A nanobody against a PadR family regulator

The target is a PadR family transcriptional regulator from Burkholderiaceae.

Target sequence: MKRQFLGLLARVYVLQFALEVPATVAMLADMLLQYGFQVDIGTVRPLLRTLQMEGYLESVLRDGIGRVYQLTERGREELAASRQHIDELHRRLHAELPTPDTPREA

Starting nanobody, numbered sequentially along the chain: QVQLQESGGGLVQAGGSLRLSCAVSGITFSNYALYWYRQAPGKQRELVAIIFTPGPTSYADSAKGRFTISRDNTKNTVYLQMDNLKPEDTAVYYCNAENRRGNYWGQGTQVTVSS

Predicted starting complex, target first:
């Protein structure tokens, strides 16, 4: 569960970063590391390949930088859907859980 | 009109430090990722450091541990603190601002590191 959950979050962060600026695999790995993910280029490269194959990212070669990834229109839609799911999870996680030993008021 | 103006370059002895600044006008500075690139004579331009809009940074291997990129959104300025400089750091350093709407470059500032 923890590894699958973190994989979904890393995916959303990648989509968000690529929306903001075109970024290399090294840049995306550095950004994910700074958000607390345990990743390196070897971990991030397959994720980018998967997102590209799904049509959410595209890449181009840039002089002085290398291969950069940016969000497609389909990727923008996927990011919007992902935000909706994360908003719902946020609401559920911050809901107060009832305590079994607390009497209910009449 | 968008302007990126680098300053702080110059001649420094190996082991020394320099702080580059890039003042930016004509854009909403906080909406742009800020980059430092460099180009040595006879070489291709290469990325040195980037600072993204939400704050994360990334560095080329040659800069890690020695260089620090930072930004001040109230002064519309990005900085590159360069420590423990080496002769191979000699280059023209360029400031760049990019987001999905625009990509703008400064004219560059020369950094020369003597042994």

All structures and binding effects described here are computed, and none has been measured.

The first variant changes the binder's serine 58 to tyrosine, glutamate 98 to aspartate and arginine 100 to glutamine. In the starting design, which serves as the reference, Ser58 lies against the target's Met27 and hydrogen-bonds to its Asp30. Glu98 forms a salt bridge with target Arg62, and Arg100 rests on target Leu19, near the like charge of Arg76. Together the edits are predicted to hurt binding. No reliable pose emerges, but a bulky ring and a shortened acid may disrupt the polar contacts, outweighing any relief of charge repulsion.

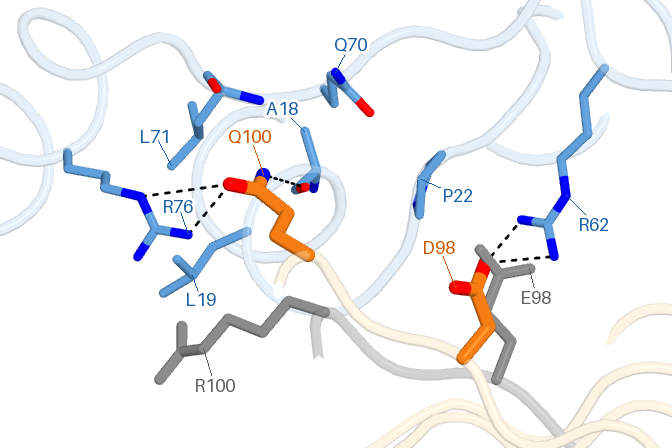
Arginine 100 to glutamine and glutamate 98 to aspartate near target Leu19, Arg62 and Arg76, with old side chains gray, new ones orange and target residues blue. Only one of the repeated predictions is pictured each time, with dashes for its possible hydrogen bonds; the text goes by what most predictions agree on, which may be fewer bonds.

Next, the binder's threonine 53 goes to tyrosine and asparagine 99 to aspartate. Both only graze target Glu20, and Asn99 also brushes Val21. This pair seems, in the prediction, to hurt binding greatly. The complex is too uncertain to inspect, though an added acid beside Glu20 could be repelled.

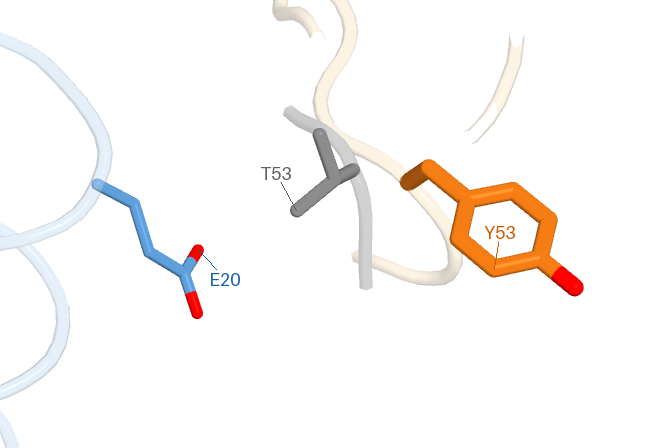
Threonine 53 to tyrosine beside target Glu20, with the variant laid onto the reference pose.

Another variant takes the binder's tyrosine 35 to histidine and tyrosine 59 to aspartate. The former lightly touches target Val21 and Pro22, the latter Asp30. The variant is expected to bind more weakly than the reference. Its placement is unresolved; plausibly, histidine is too polar for its neighbours, or the new aspartate is repelled by Asp30.

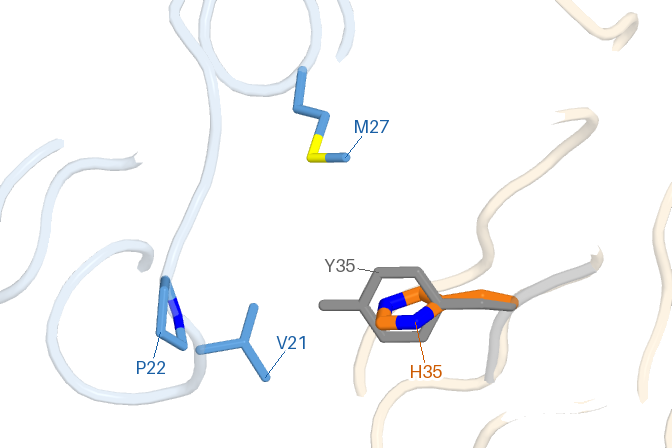
Tyrosine 35 to histidine near target Val21, Pro22 and Met27, with the variant laid onto the reference pose.

Consider proline 56 to arginine with asparagine 103 to leucine. The binder's Pro56, in CDR2, nestles against the target's Met31, Gln34 and Tyr35, while Asn103 hardly reaches Arg62. Predicted binding suffers badly, and no dependable pose is found. A long, charged side chain may be a poor substitute for a compact ring on this largely nonpolar patch.

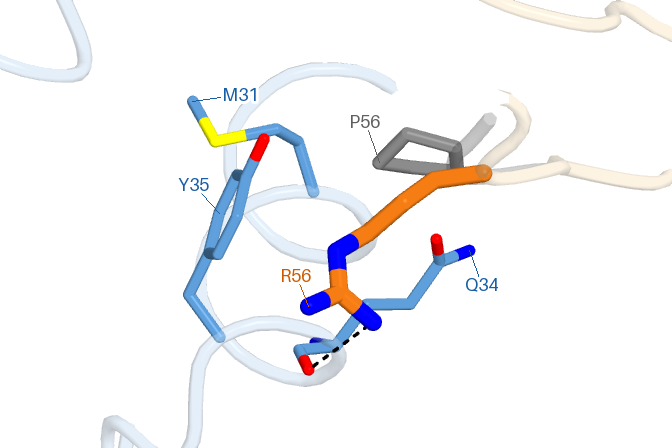
Proline 56 to arginine beside target Met31, Gln34 and Tyr35.

Asparagine 103 to leucine is then paired with phenylalanine 52 to tyrosine. The binder's Phe52 sits among target Val21, Met27 and Met31. The computed effect is a loss of binding, with the pose left uncertain. A hydroxyl could be costly to bury among these hydrophobic side chains, although the edit at 103 may contribute.

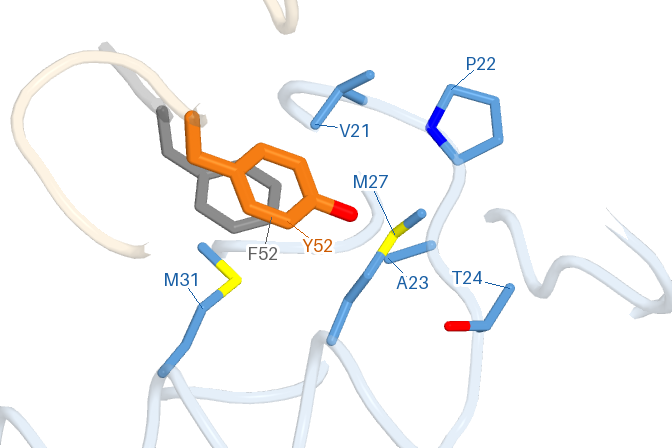
Phenylalanine 52 to tyrosine among target Val21, Met27 and Met31.

In CDR3, glutamate 98 to phenylalanine and arginine 100 to glutamate replace the binder residues that meet target Arg62 and Leu19, respectively. Binding is expected to be far weaker than for the reference. There is no trustworthy structure, but phenylalanine cannot form the salt bridge, and an acid near target Arg76 apparently does not compensate.

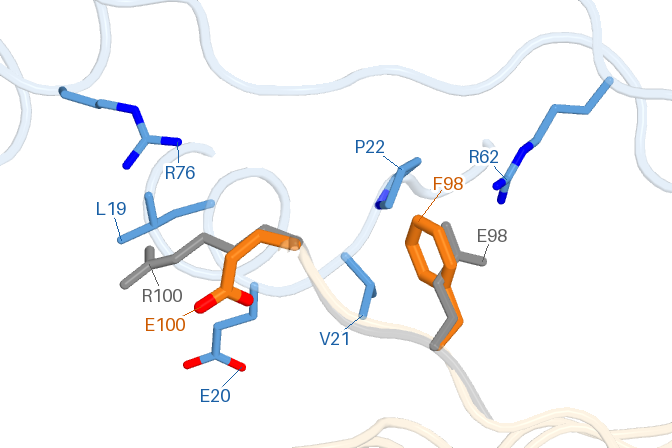
Glutamate 98 to phenylalanine and arginine 100 to glutamate near target Leu19, Arg62 and Arg76, laid onto the reference pose.

Now take the binder's tyrosine 35 to aspartate and proline 56 to isoleucine. The tyrosine skims target Val21 and Pro22, and the proline covers Met31 and its helical neighbours. These edits are predicted to hurt binding severely, and the binder finds no settled position. Burying a charge near Val21 is one possible cost, and losing proline's backbone constraint is another.

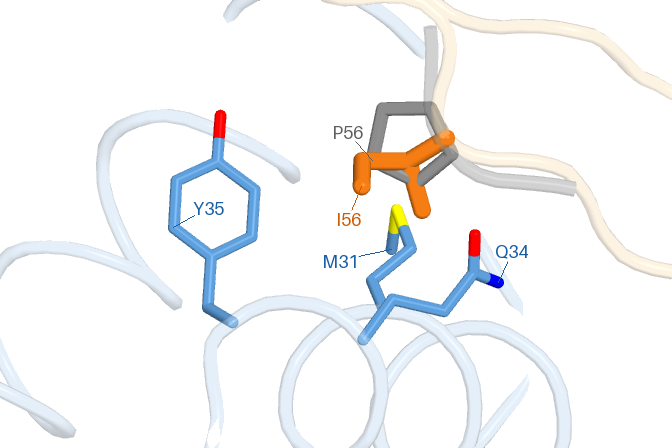
Proline 56 to isoleucine beside target Met31, Gln34 and Tyr35.

A variant in CDR2 combines proline 54 to glutamate, serine 58 to glycine and tyrosine 59 to arginine. Pro54 makes glancing contact with target Glu20 and Tyr35; Ser58 hydrogen-bonds to target Asp30, which Tyr59 grazes. The set appears to weaken modelled binding. The pose is unclear, but glycine lacks the serine's hydroxyl, and glutamate would put like charges together at Glu20.

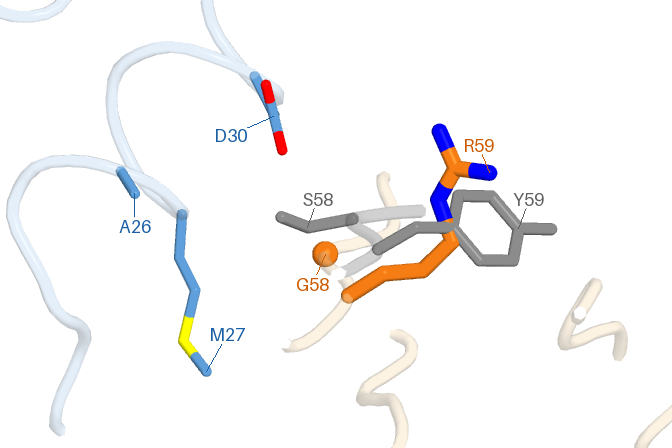
Serine 58 to glycine and tyrosine 59 to arginine near target Ala26, Met27 and Asp30.

The next edits are asparagine 31 to alanine, isoleucine 50 to leucine and proline 54 to serine. The binder's Asn31 has no persistent contact, Ile50 leans on target Met27, and Pro54 lies at the margin of target Glu20 and Tyr35. This variant is expected to bind far more strongly than the reference.

Ser54 now hydrogen-bonds to the target's Tyr35. The binder's Phe52 and Thr53 settle against Glu20, with Thr53 adding a backbone hydrogen bond. Leu50 keeps the Met27 contact, although binder Leu47 and Phe52 lose theirs, and Ala31 remains uninvolved. Serine may both supply a hydroxyl and let the loop relax toward Glu20, but its share cannot be separated from the others. All three edits carry forward in the new reference.

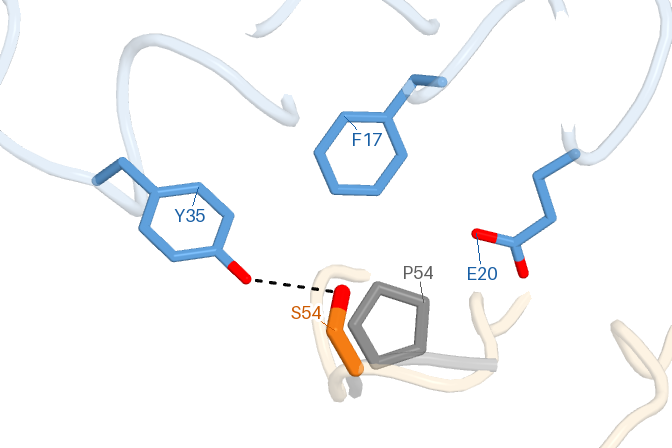
Proline 54 to serine near target Phe17, Glu20 and Tyr35.

On this background, phenylalanine 52 goes to tyrosine and threonine 57 to aspartate. The binder's Phe52 lies on target Glu20 and Val21, and Thr57 makes a backbone hydrogen bond to target Gln34. Predicted binding drops sharply, with no credible pose. The hydroxyl may again be hard to accommodate, and aspartate brings negative charge toward the helix bearing Asp30.

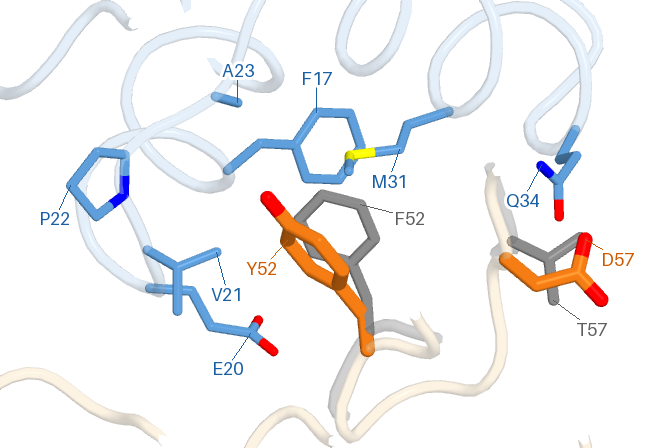
Phenylalanine 52 to tyrosine and threonine 57 to aspartate near target Glu20, Val21, Met31 and Gln34.

Another combination is the binder's tyrosine 35 to tryptophan, proline 56 to leucine and asparagine 103 to tyrosine. The tyrosine loosely borders target Val21, Pro22, Arg62 and Ile65, the proline contacts target Met31 and Tyr35, and the asparagine grazes Arg62. In the calculation, this does great harm to binding.

Yet Trp35 packs against target Val21, Met27 and Ile65, Leu56 additionally reaches Phe17 and Gln34, and binder Lys64 gains a salt bridge to Asp30. Tyr103 finds no lasting partner. Meanwhile, binder Ser54 loses its hydrogen bond and Glu98 its contact with Val21. The added bulk may displace better interactions than it creates.

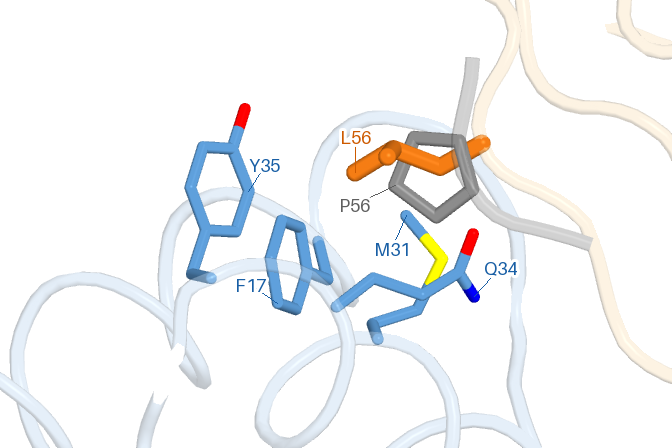
Proline 56 to leucine among target Phe17, Met31, Gln34 and Tyr35.

Proline 56 to leucine next accompanies threonine 53 to arginine and glutamate 98 to aspartate. Besides the proline's packing, these edits involve binder Thr53's hydrogen bonds to target Glu20 and Glu98's contacts with target Val21 and Arg62. The variant is expected to bind much more weakly than the reference. Its geometry is uncertain, but arginine may not reproduce threonine's close fit, and aspartate may fall short of Arg62.

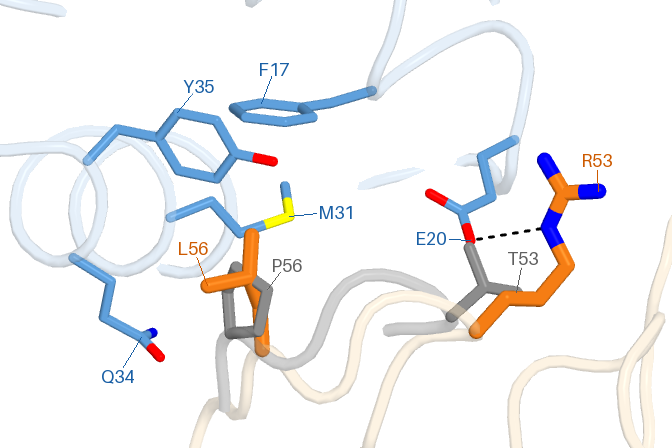
Proline 56 to leucine and threonine 53 to arginine near target Phe17, Glu20, Met31 and Tyr35.

Consider threonine 53 to isoleucine with serine 54 to aspartate. These binder residues hydrogen-bond to target Glu20 and Tyr35, respectively. The pair is predicted to hurt binding greatly, and no firm pose results. Both hydroxyls are removed, and the added acid probably sits uncomfortably near Glu20.

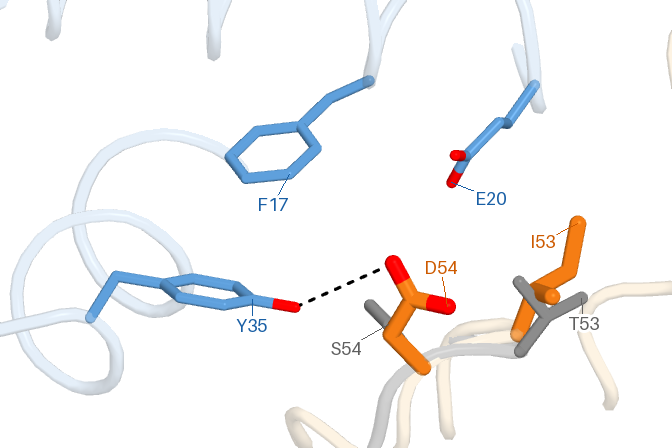
Serine 54 to aspartate and threonine 53 to isoleucine near target Phe17, Glu20 and Tyr35.

Serine 54 to arginine is tried with asparagine 103 to glutamate, replacing the binder's partner for target Tyr35 and a residue at the fringe of Arg62. Computed binding appears much poorer, without a reliable placement. Although both new charges complement nearby target residues, size may matter more than charge at 54.

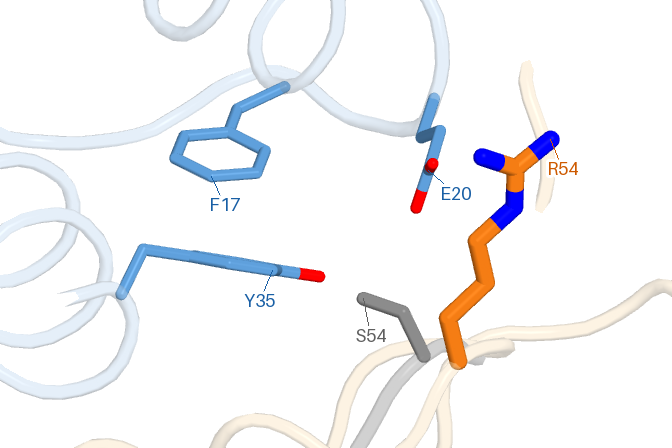
Serine 54 to arginine near target Phe17, Glu20 and Tyr35.

The following variant joins proline 56 to leucine with arginine 100 to asparagine. The binder's proline rests on target Met31 and Tyr35, and its arginine lies close to target Arg76. Far weaker binding than the reference is expected, and the arrangement is unresolved. Removing the like charge does not appear to offset whatever is lost with the two original side chains.

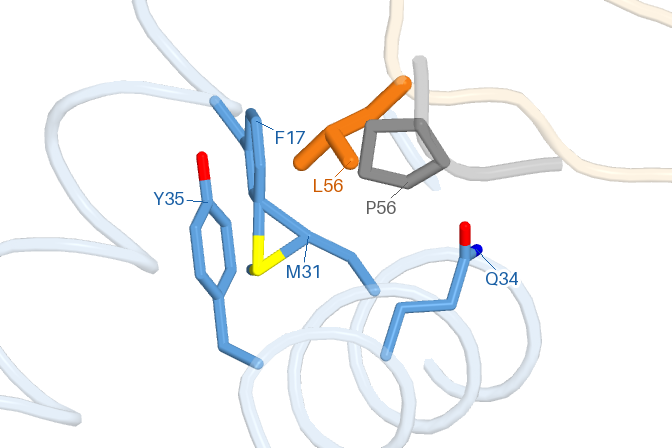
Proline 56 to leucine beside target Phe17, Met31, Gln34 and Tyr35.

Now take the binder's tyrosine 35 to phenylalanine and leucine 50 back to isoleucine. The tyrosine has only light contacts around target Val21, and the leucine lies on Met27. These edits are predicted to help binding.

Phe35 packs against Val21, Ile50 holds Met27, and binder Leu47 regains its contact with that methionine. A ring without a hydroxyl plausibly suits this nonpolar spot, being less polar than histidine or aspartate and smaller than tryptophan, though the isoleucine may share the credit. Both edits enter the reference.

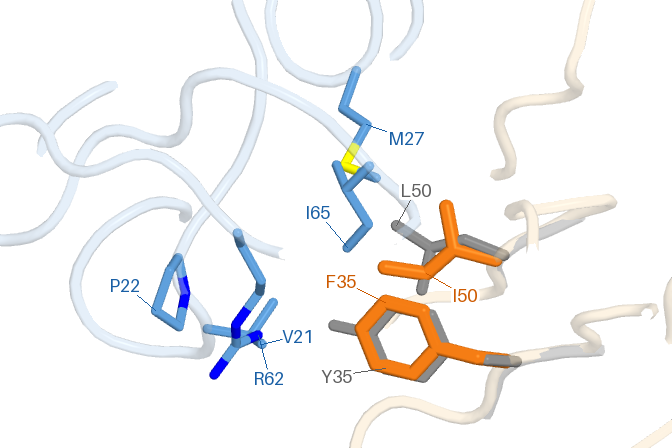
Tyrosine 35 to phenylalanine and leucine 50 to isoleucine near target Val21, Met27 and Ile65.

A further variant has threonine 53 to arginine, proline 56 to isoleucine and glycine 102 to glutamate. The binder's Thr53 engages target Glu20, Pro56 meets target Met31 and Tyr35, and Gly102 has no steady partner. The edits seem to hurt modelled binding.

Arg53 retains the backbone bond and packing with Glu20 but not the side-chain hydrogen bond, and Glu102 stays out of contact. Ile56 spreads onto target Phe17 and Gln34, and binder Phe52 trades Met31 for Phe17. Binder Leu47 leaves Met27, and Ser54 again loses its bond to target Tyr35, suggesting that larger residues shift the loop.

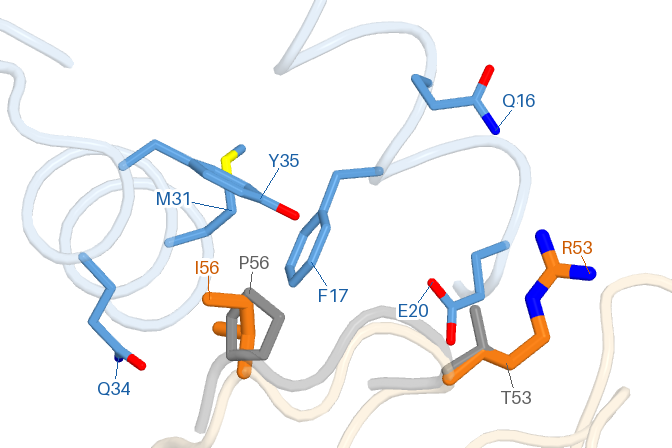
Proline 56 to isoleucine and threonine 53 to arginine near target Phe17, Glu20, Met31 and Tyr35.

Proline 56 to glutamate and threonine 57 to aspartate alter the binder residues facing target Met31, Tyr35 and Gln34. This variant is expected to bind far more weakly than the reference, and it cannot be placed with confidence. Adjacent acids probably suit neither the nonpolar patch nor nearby Asp30.

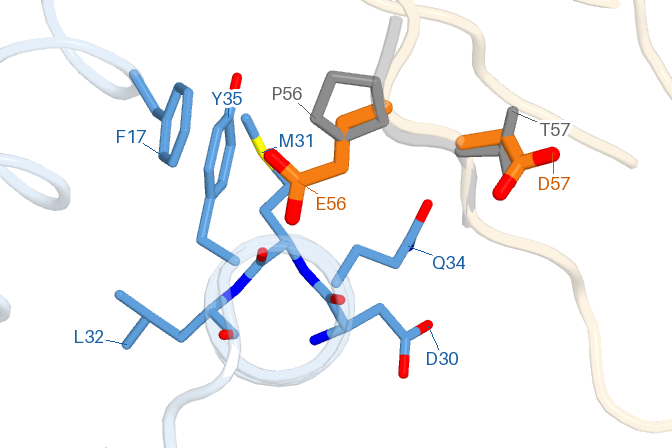
Proline 56 to glutamate and threonine 57 to aspartate near target Asp30, Met31, Gln34 and Tyr35, laid onto the reference pose.

The best design overall carries asparagine 31 to alanine, tyrosine 35 to phenylalanine and proline 54 to serine, with isoleucine restored at 50. It is predicted to bind far better than the start, and its modelled interface is moderately confident.

Final sequence: QVQLQESGGGLVQAGGSLRLSCAVSGITFSAYALFWYRQAPGKQRELVAIIFTSGPTSYADSAKGRFTISRDNTKNTVYLQMDNLKPEDTAVYYCNAENRRGNYWGQGTQVTVSS

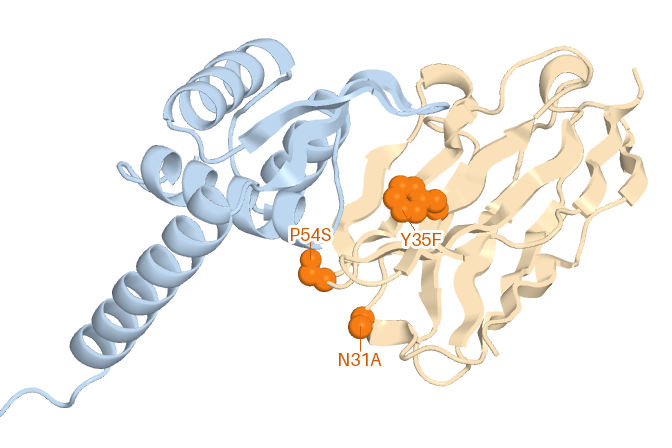
The whole final complex, with the target pale blue, the binder pale orange and side chains that differ from the start as orange spheres.

The predictions favor a binder that covers the target's Val21, Met27 and Met31 with closely fitting nonpolar side chains: Ala33, Phe35, Leu47, Ile50, Phe52 and Pro56. In the framework, Tyr37 meets target Ile65, and the Leu47 backbone bonds to target Gly64. Small hydroxyl residues are favored around this core, with binder Thr53, Ser54 and Ser58 bonding to target Glu20, Tyr35 and Asp30, while the Thr57 backbone holds Gln34. A full-length glutamate at 98 reaches target Arg62, and no variant replacing binder Arg100 improves, despite its proximity to Arg76.

The predictions disfavor added acids near target Glu20 and Asp30, tyrosine at binder position 52, bulky residues at 53 and 54, and every tested replacement of Pro56. Because the edits always come in groups, these preferences are inferences, but they point toward preserving the fit of CDR2 over enlarging its contact surface.